A glutamine on a helix of the target, a bacterial DUF1980 domain-containing protein, lies against several residues of a nanobody's first binding loop, CDR1. The nanobody's CDR3 meets the same helical stretch, while its CDR2 reaches across to neighbouring strands and loops. All the structures and outcomes here come from computation, so they are plausible predictions that no experiment has checked.

The target's sequence is: MIEIPREDYGIWYIDMQEHPERYKGKVVEFVAKVMKPKAFPSKVFYPGRMAMTCCADDTSFLGYVCRSAYAPKLNAGDWVKIRAKVRYANLSVYGGEGPVLEAENIEPAEPIEELVYFN

The starting nanobody's sequence is: QVQLVESGGGLVQPGRSLRLSCAASGYTRFITYAAWYRQAPGKQRELVASIIGFGLTKYADSVKGRFTISRDNGKNTVYLQMNSLKPEDTAVYYCNVARDTYWGQGTQVTVSS

The two are predicted to dock like this:
């Protein structure tokens, strides 16, 4: 199991897509904020974190698609700790191949107030 | 096998525009990190612009408001729109995908009267 410290989320987010060989078929554990785009199926949600760069007012939500039978019980804005198996699939939301998280456990977590920061 | 091919460079007059393209052939994953760097003769390579995820961008101070990095959905192609070009923008421009892993050969941009 690969545990993702809160301060490493940004690096991990990039690493998941740059080095799929490190993650494919592995279990990751991380804390994230729940988003639930209206177009997503009921058993799919979008866990992630807000990020920014040092030299702009630009911000973006960095997440990956997550599947869970418990997704309908989650509310947008909830903070959760997710343990999920990593798969890769071609999804239209990605415009190509990317990570699909298959949740094994979801539990409440304390909000992380700081944004993910890229220098 | 991944290959990055830059195109769109050339010789232009000051104040004109160019659009650089970087096609990542053989790269089947969506591009999470991409950047444009440039190197002028006798100078070190410098970051011009980067994009993370689907829209988190960063620009060098010298190009803010003039240059725009973007990514095309469903195509593994990264763009740099360069407006209001200045002689100081003269350089070889390099595309980078996957943070220092894949680099193009570079495309020359020359801004001169």
């Amino acid at each position: 199991m690969i545990e993702i410290p809160r301060e490493d989320y940004g690096i991990w987010y990039i690493d998941m897509q740059e080095h799929p060989e490190r993650y494919k078929g592995k279990v990751v554990e991380f804390v994230a904020k729940v988003m639930k785009p209206k177009a997503f199926p009921s058993k799919v949600f979008y866990p992630g974190r807000m990020a920014m760069t040092c030299c702009a007012d630009d911000t973006s939500f960095l997440g990956y698609v997550c599947r869970s039978a418990y997704a309908p019980k989650l509310n947008a804005g909830d903070w959760v700790k997710i343990r999920a198996k990593v798969r890769y699939a071609n999804l239209s939301v990605y415009g190509g191949e990317g990570p699909v998280l298959e949740a094994e456990n979801i539990e409440p977590a304390e909000p992380i107030e700081e944004l993910v920061y890229f220098n | 096998q991944v290959q990055l091919v830059e195109s769109g460079g050339g010789l232009v007059q000051p104040g004109r525009s160019l659009r650089l393209s970087c096609a990542a052939s053989g790269y089947t994953r969506f591009i999470t990190y991409a950047a444009w760097y440039r190197q002028a003769p006798g100078k070190q390579r410098e970051l011009v612009a980067s994009i993370i995820g689907f829209g988190l961008t960063k620009y060098a101070d010298s190009v803010k408001g003039r240059f725009t990095i973007s990514r095309d959905n469903g195509k593994n192609t990264v763009y740099l729109q360069m407006n209001s070009l200045k002689p100081e923008d003269t350089a070889v421009y390099y595309c980078n995908v996957a943070r220092d892993t894949y680099w193009g050969q570079g495309t020359q941009v020359t801004v001169s009267s």

Residues are numbered sequentially along each chain, not by an antibody scheme. Each mutant is made from, and compared with, the best design so far, called the template.

What happens with glycine in place of Ala98, in the nanobody's CDR3? The mutant underperforms in silico, and the starting design remains the template. The alanine rests against the target's Glu18, which glycine only grazes. Next door, the nanobody's Arg99 loses both its side-chain contact and its salt bridge with that glutamate. Removing the methyl group probably leaves a small gap and a more flexible loop.

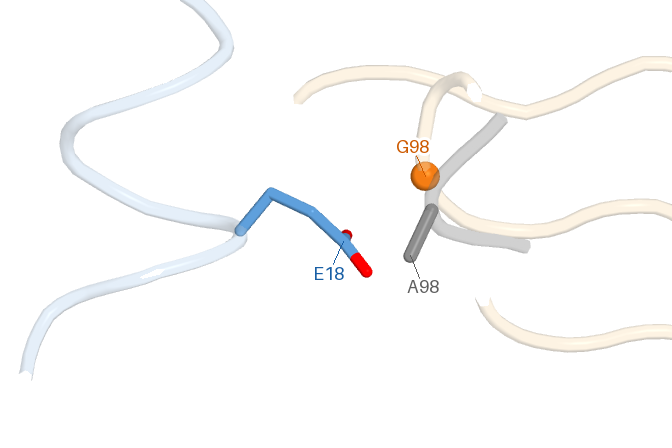
Glycine in place of Ala98 near the target's Glu18, with the old side chain in gray, the new residue in orange and the target in blue. The close-ups each come from a single predicted structure, whose polar contacts are dashed; the text follows the consensus of the predictions, so the two can differ.

How does the nanobody fare with arginine in place of Leu56 and threonine in place of Lys58, both in CDR2? Predicted affinity decreases sharply, and the pair is dropped. In the template, Leu56 nestles among the target's Ala51, Met52, Thr53, Asp58, Thr59, Ser60 and Phe118. Lys58 touches the target's Thr53 and hydrogen-bonds to the backbone of its Asn119. The mutant cannot be placed reliably on the target. A long, charged arginine may suit the leucine's niche poorly, and threonine may be too short to reach Asn119, but their effects cannot be separated.

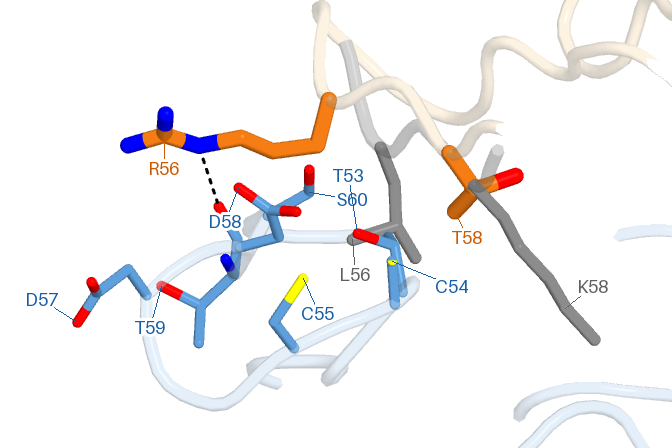
Arginine in place of Leu56 and threonine in place of Lys58, with target residues including Thr53, Cys55, Asp58 and Ser60.

What does arginine in place of Gly55, also in CDR2, do? Predicted affinity is essentially unchanged, so the template stays. The glycine only skims the target's Asp58 and Ser60, and the arginine is just as marginal against Thr59 and Ser60. Elsewhere, the nanobody's Thr32 loses contact with the target's Ile14. Position 55 seems to lie at the rim, where a large side chain has room but little to hold.

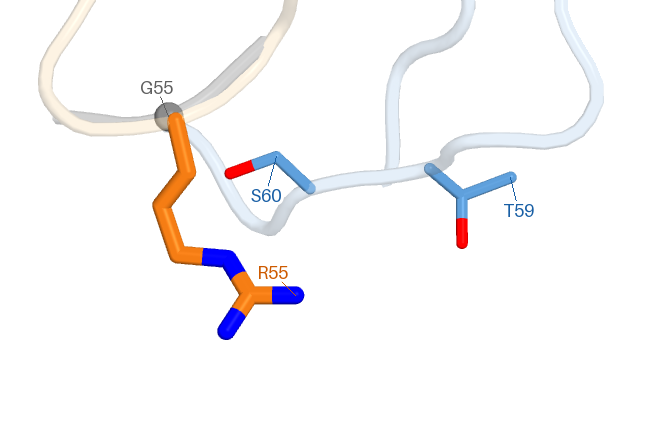
Arginine in place of Gly55, near the target's Thr59 and Ser60.

What is the effect of phenylalanine in place of CDR2's Leu56? This mutant underperforms badly in silico and is set aside. The leucine's broad contact, stretching from the target's Ala51 to its Phe118, gives way to a complex with no dependable arrangement. Both side chains are hydrophobic, so shape is the likely issue: a rigid, flat ring may not fit where a smaller, branched chain does.

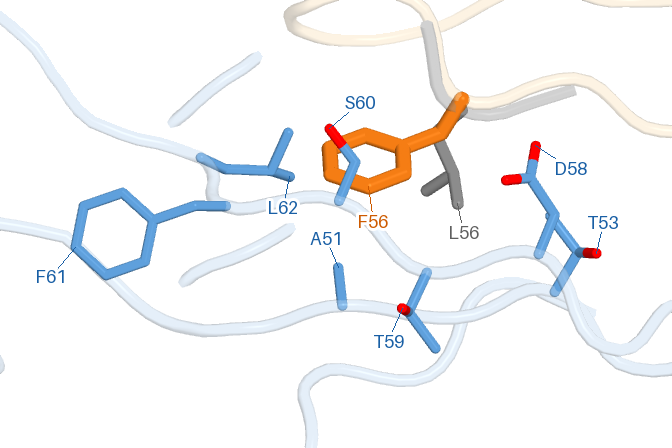
Phenylalanine in place of Leu56, overlaid on the template's pose, with target residues including Ala51, Thr53, Ser60 and Leu62.

How does leucine in place of Ile52, in CDR2, compare? Predicted affinity falls steeply, and isoleucine is retained. Ile52 lies against the target's Ile14 and Phe118, a hydrophobic pair, whereas the mutant's position on the target is uncertain. Leucine has the same atoms but branches one carbon farther from the backbone. The result suggests that this spot depends on the exact outline of the side chain.

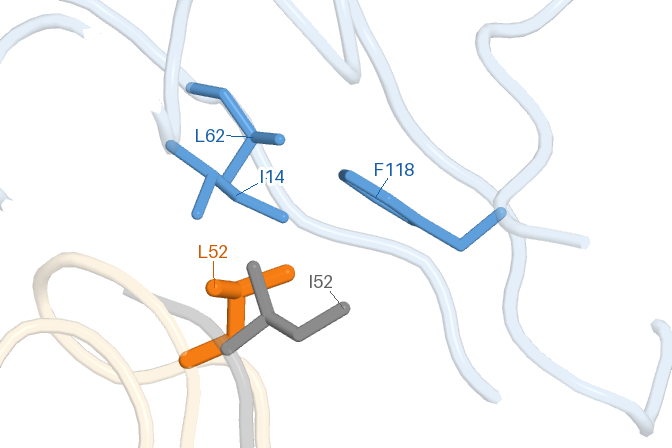
Leucine in place of Ile52, with the target's Ile14, Leu62 and Phe118.

What about histidine in place of CDR2's Gly55? The mutant outperforms the template in silico and takes over that role. Glycine brushes the target's Asp58 and Ser60, and histidine brushes only Ser60, so the contacts do not explain the gain. An effect on the loop's shape is conceivable, but simply adding a side chain is not enough, since arginine makes no difference here.

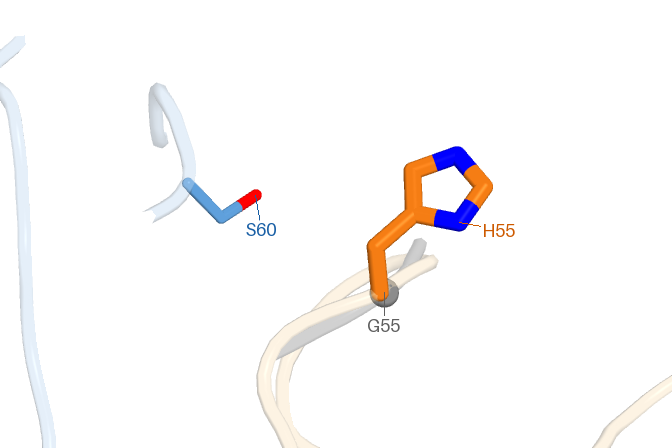
Histidine in place of Gly55, near the target's Ser60.

With His55 carried forward, what does histidine in place of Arg99, in CDR3, do? On this template, predicted affinity decreases greatly, and the arginine stays. Arg99 leans on the target's Ile14 and Glu18 and hydrogen-bonds to Glu18 through its backbone. Histidine touches the same residues and also hydrogen-bonds to Glu18, although the backbone bond is gone. That difference may contribute, but such similar contacts leave the size of the drop largely unexplained.

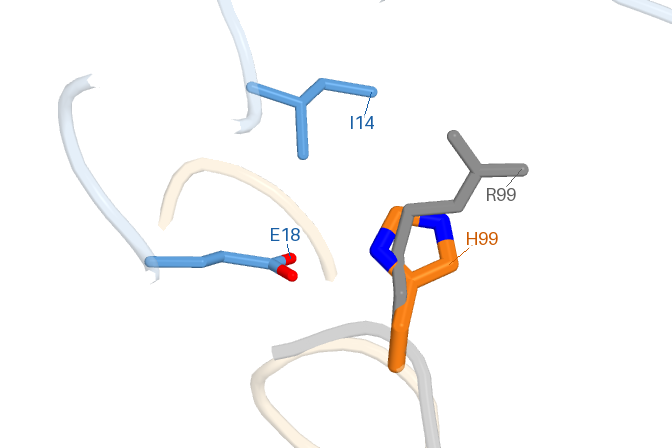
Histidine in place of Arg99, with the target's Ile14 and Glu18.

What follows from isoleucine in place of Thr28, in CDR1, together with tyrosine in place of Arg99, in CDR3? The double mutant underperforms by a wide margin in silico, leaving the template as it is. Thr28 forms a backbone-to-backbone hydrogen bond with the target's Glu97, while Arg99 engages the target's Ile14 and Glu18. No trustworthy complex emerges for the mutant. Tyrosine could crowd the helix, or isoleucine could sit poorly beside an acidic residue, and either or both may be responsible.

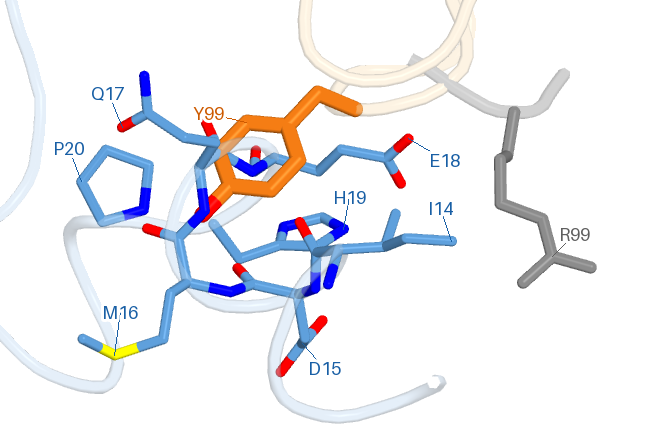
Tyrosine in place of Arg99, overlaid on the template's pose, with target residues including Ile14, Gln17 and Glu18.

How does CDR1 respond to proline in place of Thr32? There is a large decrease in predicted affinity, and the substitution is discarded. The threonine sits against the target's Tyr13 and Gln17, but the mutant settles into no clear binding position. Proline restricts the backbone and lacks an amide hydrogen, so it may distort the loop where it meets the helix.

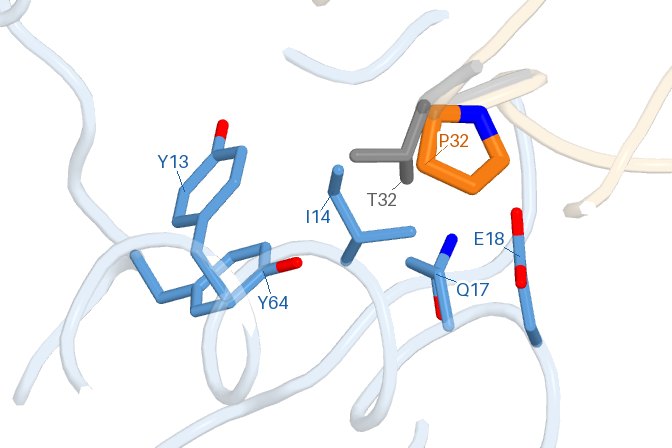
Proline in place of Thr32, overlaid on the template's pose, with target residues including Tyr13, Ile14 and Gln17.

And what of leucine in place of that same Thr32? Predicted affinity increases, and this mutant becomes the template. Leucine keeps the threonine's contacts with the target's Tyr13 and Gln17 and also reaches Ile14. A longer nonpolar side chain plausibly covers this partly hydrophobic helix face more fully.

The rest of the interface shifts too. The nanobody's Arg29 gains a hydrogen bond to the backbone of the target's Glu18, and its Leu56 reaches the target's Leu62. Meanwhile, its Ile52 parts from the target's Ile14, and its Lys58 from the target's Thr53.

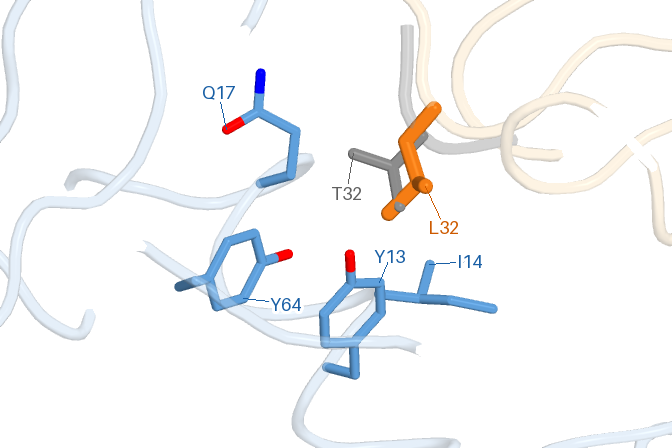
Leucine in place of Thr32, with the target's Tyr13, Ile14, Gln17 and Tyr64.

Now that the template carries Leu32 and His55, what is the result of lysine in place of CDR3's Arg99? The two designs perform about equally in silico, and arginine is kept. In this template, Arg99 touches the target's Ile14 and Glu18 and forms both a salt bridge and a backbone hydrogen bond with Glu18. Lysine preserves only the backbone bond. The nanobody's Arg29 also loses its bond to the target's Glu18, and its Leu56 loses touch with the target's Thr53. The salt bridge therefore appears dispensable here, perhaps because water competes for exposed charges.

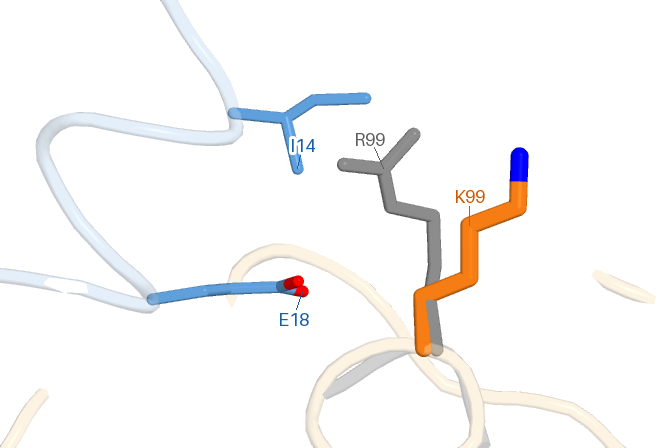
Lysine in place of Arg99, with the target's Ile14 and Glu18.

What comes of leucine in place of Arg29, in CDR1, combined with histidine in place of Arg99, in CDR3? The mutant outperforms the template in silico, and both substitutions are carried forward. Arg29 hydrogen-bonds to the backbone of the target's Gln17 and Glu18 and touches its Pro20 and Glu97. Leucine gives up those bonds and lies against Gln17, Pro20 and Glu97, where the proline ring offers a nonpolar surface. His99 keeps the arginine's contacts with the target's Ile14 and Glu18, including the backbone bond, and trades the salt bridge for a hydrogen bond to Glu18. The nanobody's Thr28 also gains a hydrogen bond to the target's Glu97.

Neither substitution can be credited alone. His99 fares very poorly alongside Arg29 and Thr32, where it lacks the backbone bond, so its effect seems to depend on the surrounding design.

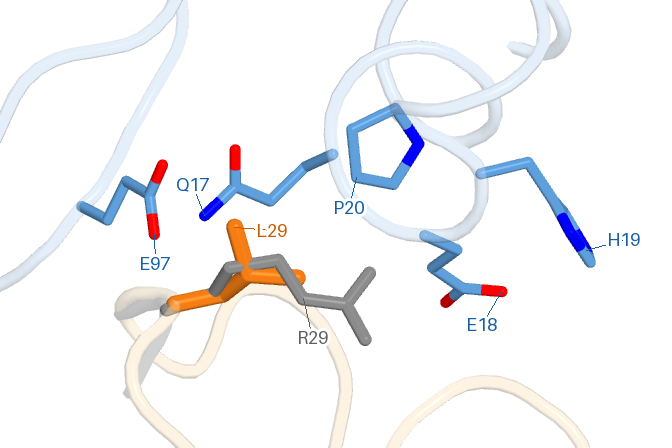
Leucine in place of Arg29, with target residues including Gln17, Glu18, Pro20 and Glu97.

What happens with tyrosine in place of Thr57, in CDR2? Predicted affinity decreases, so threonine remains. Both residues hydrogen-bond through their backbone to the target's Thr53, and the mutant even adds a contact between the nanobody's Asn73 and the target's Gly95. These contacts do not account for the loss, though the ring evidently finds no new partner.

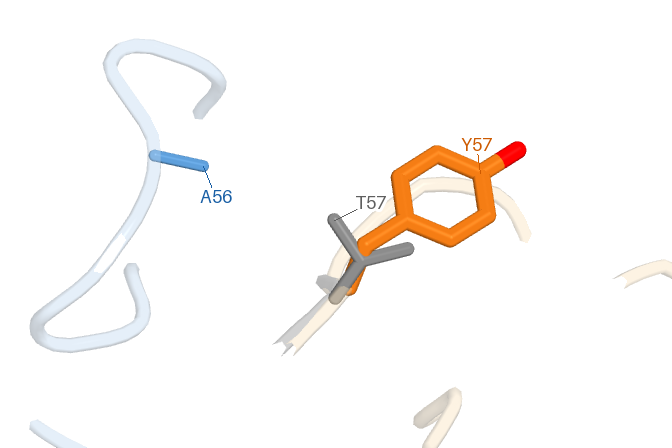
Tyrosine in place of Thr57, near the target's Ala56.

How does a mutant with tyrosine in place of Phe30, in CDR1, and leucine in place of Thr57, in CDR2, perform? It underperforms severely in silico and is not kept. Phe30 fits among the target's Gln17, Tyr64, Tyr94, Gly96 and Gly98, while its backbone hydrogen-bonds to Gln17 and Glu97. Thr57 supplies its backbone bond to the target's Thr53. The mutant yields no reliable binding geometry. Tyrosine's hydroxyl may be hard to accommodate in so enclosed a space, but the leucine could also be responsible, especially as the other replacement of Thr57 does poorly.

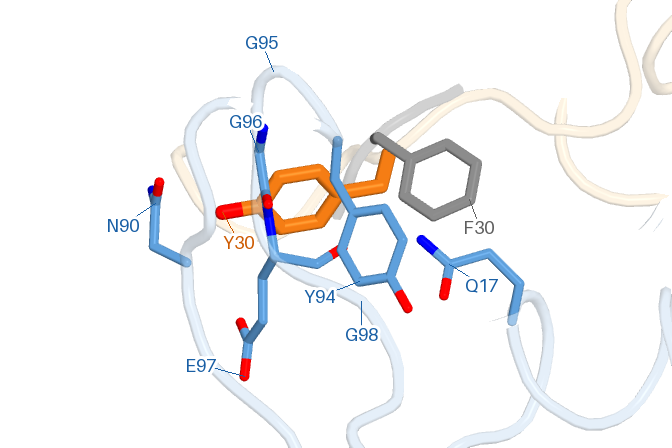
Tyrosine in place of Phe30, overlaid on the template's pose, with target residues including Gln17, Tyr94, Gly96 and Glu97.

What does methionine in place of Leu29 do in CDR1? Predicted affinity holds roughly level, and the template keeps its leucine. Methionine retains the contacts with the target's Gln17, Pro20 and Glu97 and extends to Tyr88. Its extra reach may be offset by the cost of ordering a more flexible chain.

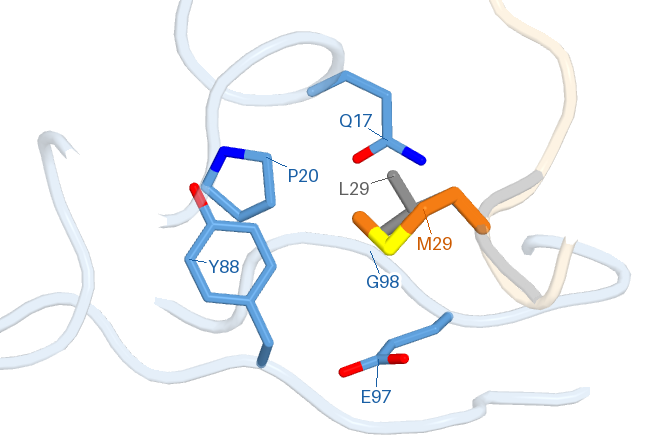
Methionine in place of Leu29, with target residues including Gln17, Pro20, Tyr88 and Glu97.

What is the outcome with valine in place of CDR2's Ile52? Predicted affinity drops heavily, and the template stands. Here the isoleucine rests on the target's Phe118, while the mutant has no well-defined place on the target. Valine branches like isoleucine but is a carbon shorter. Together with the leucine mutant, it suggests that both length and branching matter.

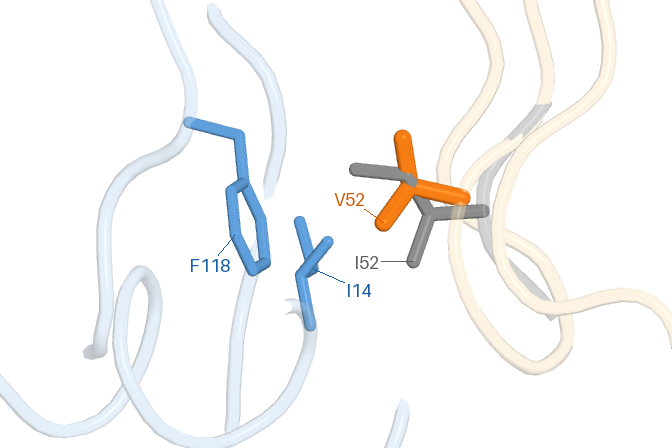
Valine in place of Ile52, overlaid on the template's pose, with the target's Ile14 and Phe118.

The best design overall has leucine in place of Arg29, leucine in place of Thr32, histidine in place of Gly55 and histidine in place of Arg99. It far outperforms the starting nanobody in silico, and its interface is predicted with confidence.

Its sequence is: QVQLVESGGGLVQPGRSLRLSCAASGYTLFILYAAWYRQAPGKQRELVASIIGFHLTKYADSVKGRFTISRDNGKNTVYLQMNSLKPEDTAVYYCNVAHDTYWGQGTQVTVSS

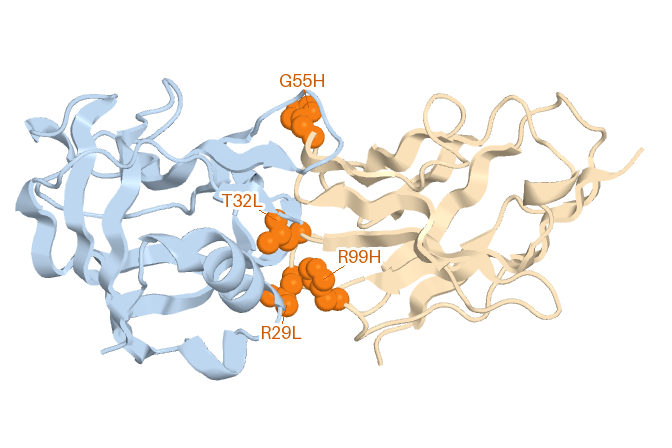
The whole final complex, with the target in pale blue, the nanobody in pale orange and the side chains that differ from the start as orange spheres.

For this target, the predictions favor well-fitted hydrophobic side chains supported by backbone hydrogen bonds. In CDR1, the nanobody's Phe30 sits between the target's Gln17 and Tyr94, and both it and Thr28 pair their backbones with the target's Glu97. Leucine suits position 32, against the target's Tyr13, Ile14 and Gln17, and either leucine or methionine suits position 29, over the target's Pro20.

In CDR2, the predictions favor isoleucine at 52, against the target's Phe118, and leucine at 56, against the strands bearing the target's Ala51 and Leu62. Threonine is preferred at 57, beside a Lys58 that reaches the target's Asn119, and histidine at 55, for reasons the contacts leave unclear. In CDR3, the predictions favor alanine at 98 and a residue at 99 that keeps its backbone bond to the target's Glu18. Arginine and lysine do about equally well there, while histidine succeeds only in a design that also has Leu29 and Leu32.

The substitutions to avoid, on these predictions, are proline at 32, even close relatives of isoleucine at 52, phenylalanine at 56, tyrosine at 57 and glycine at 98. Arg56 with Thr58, Ile28 with Tyr99, and Tyr30 with Leu57 are also disfavored in the nanobody, though only as pairs.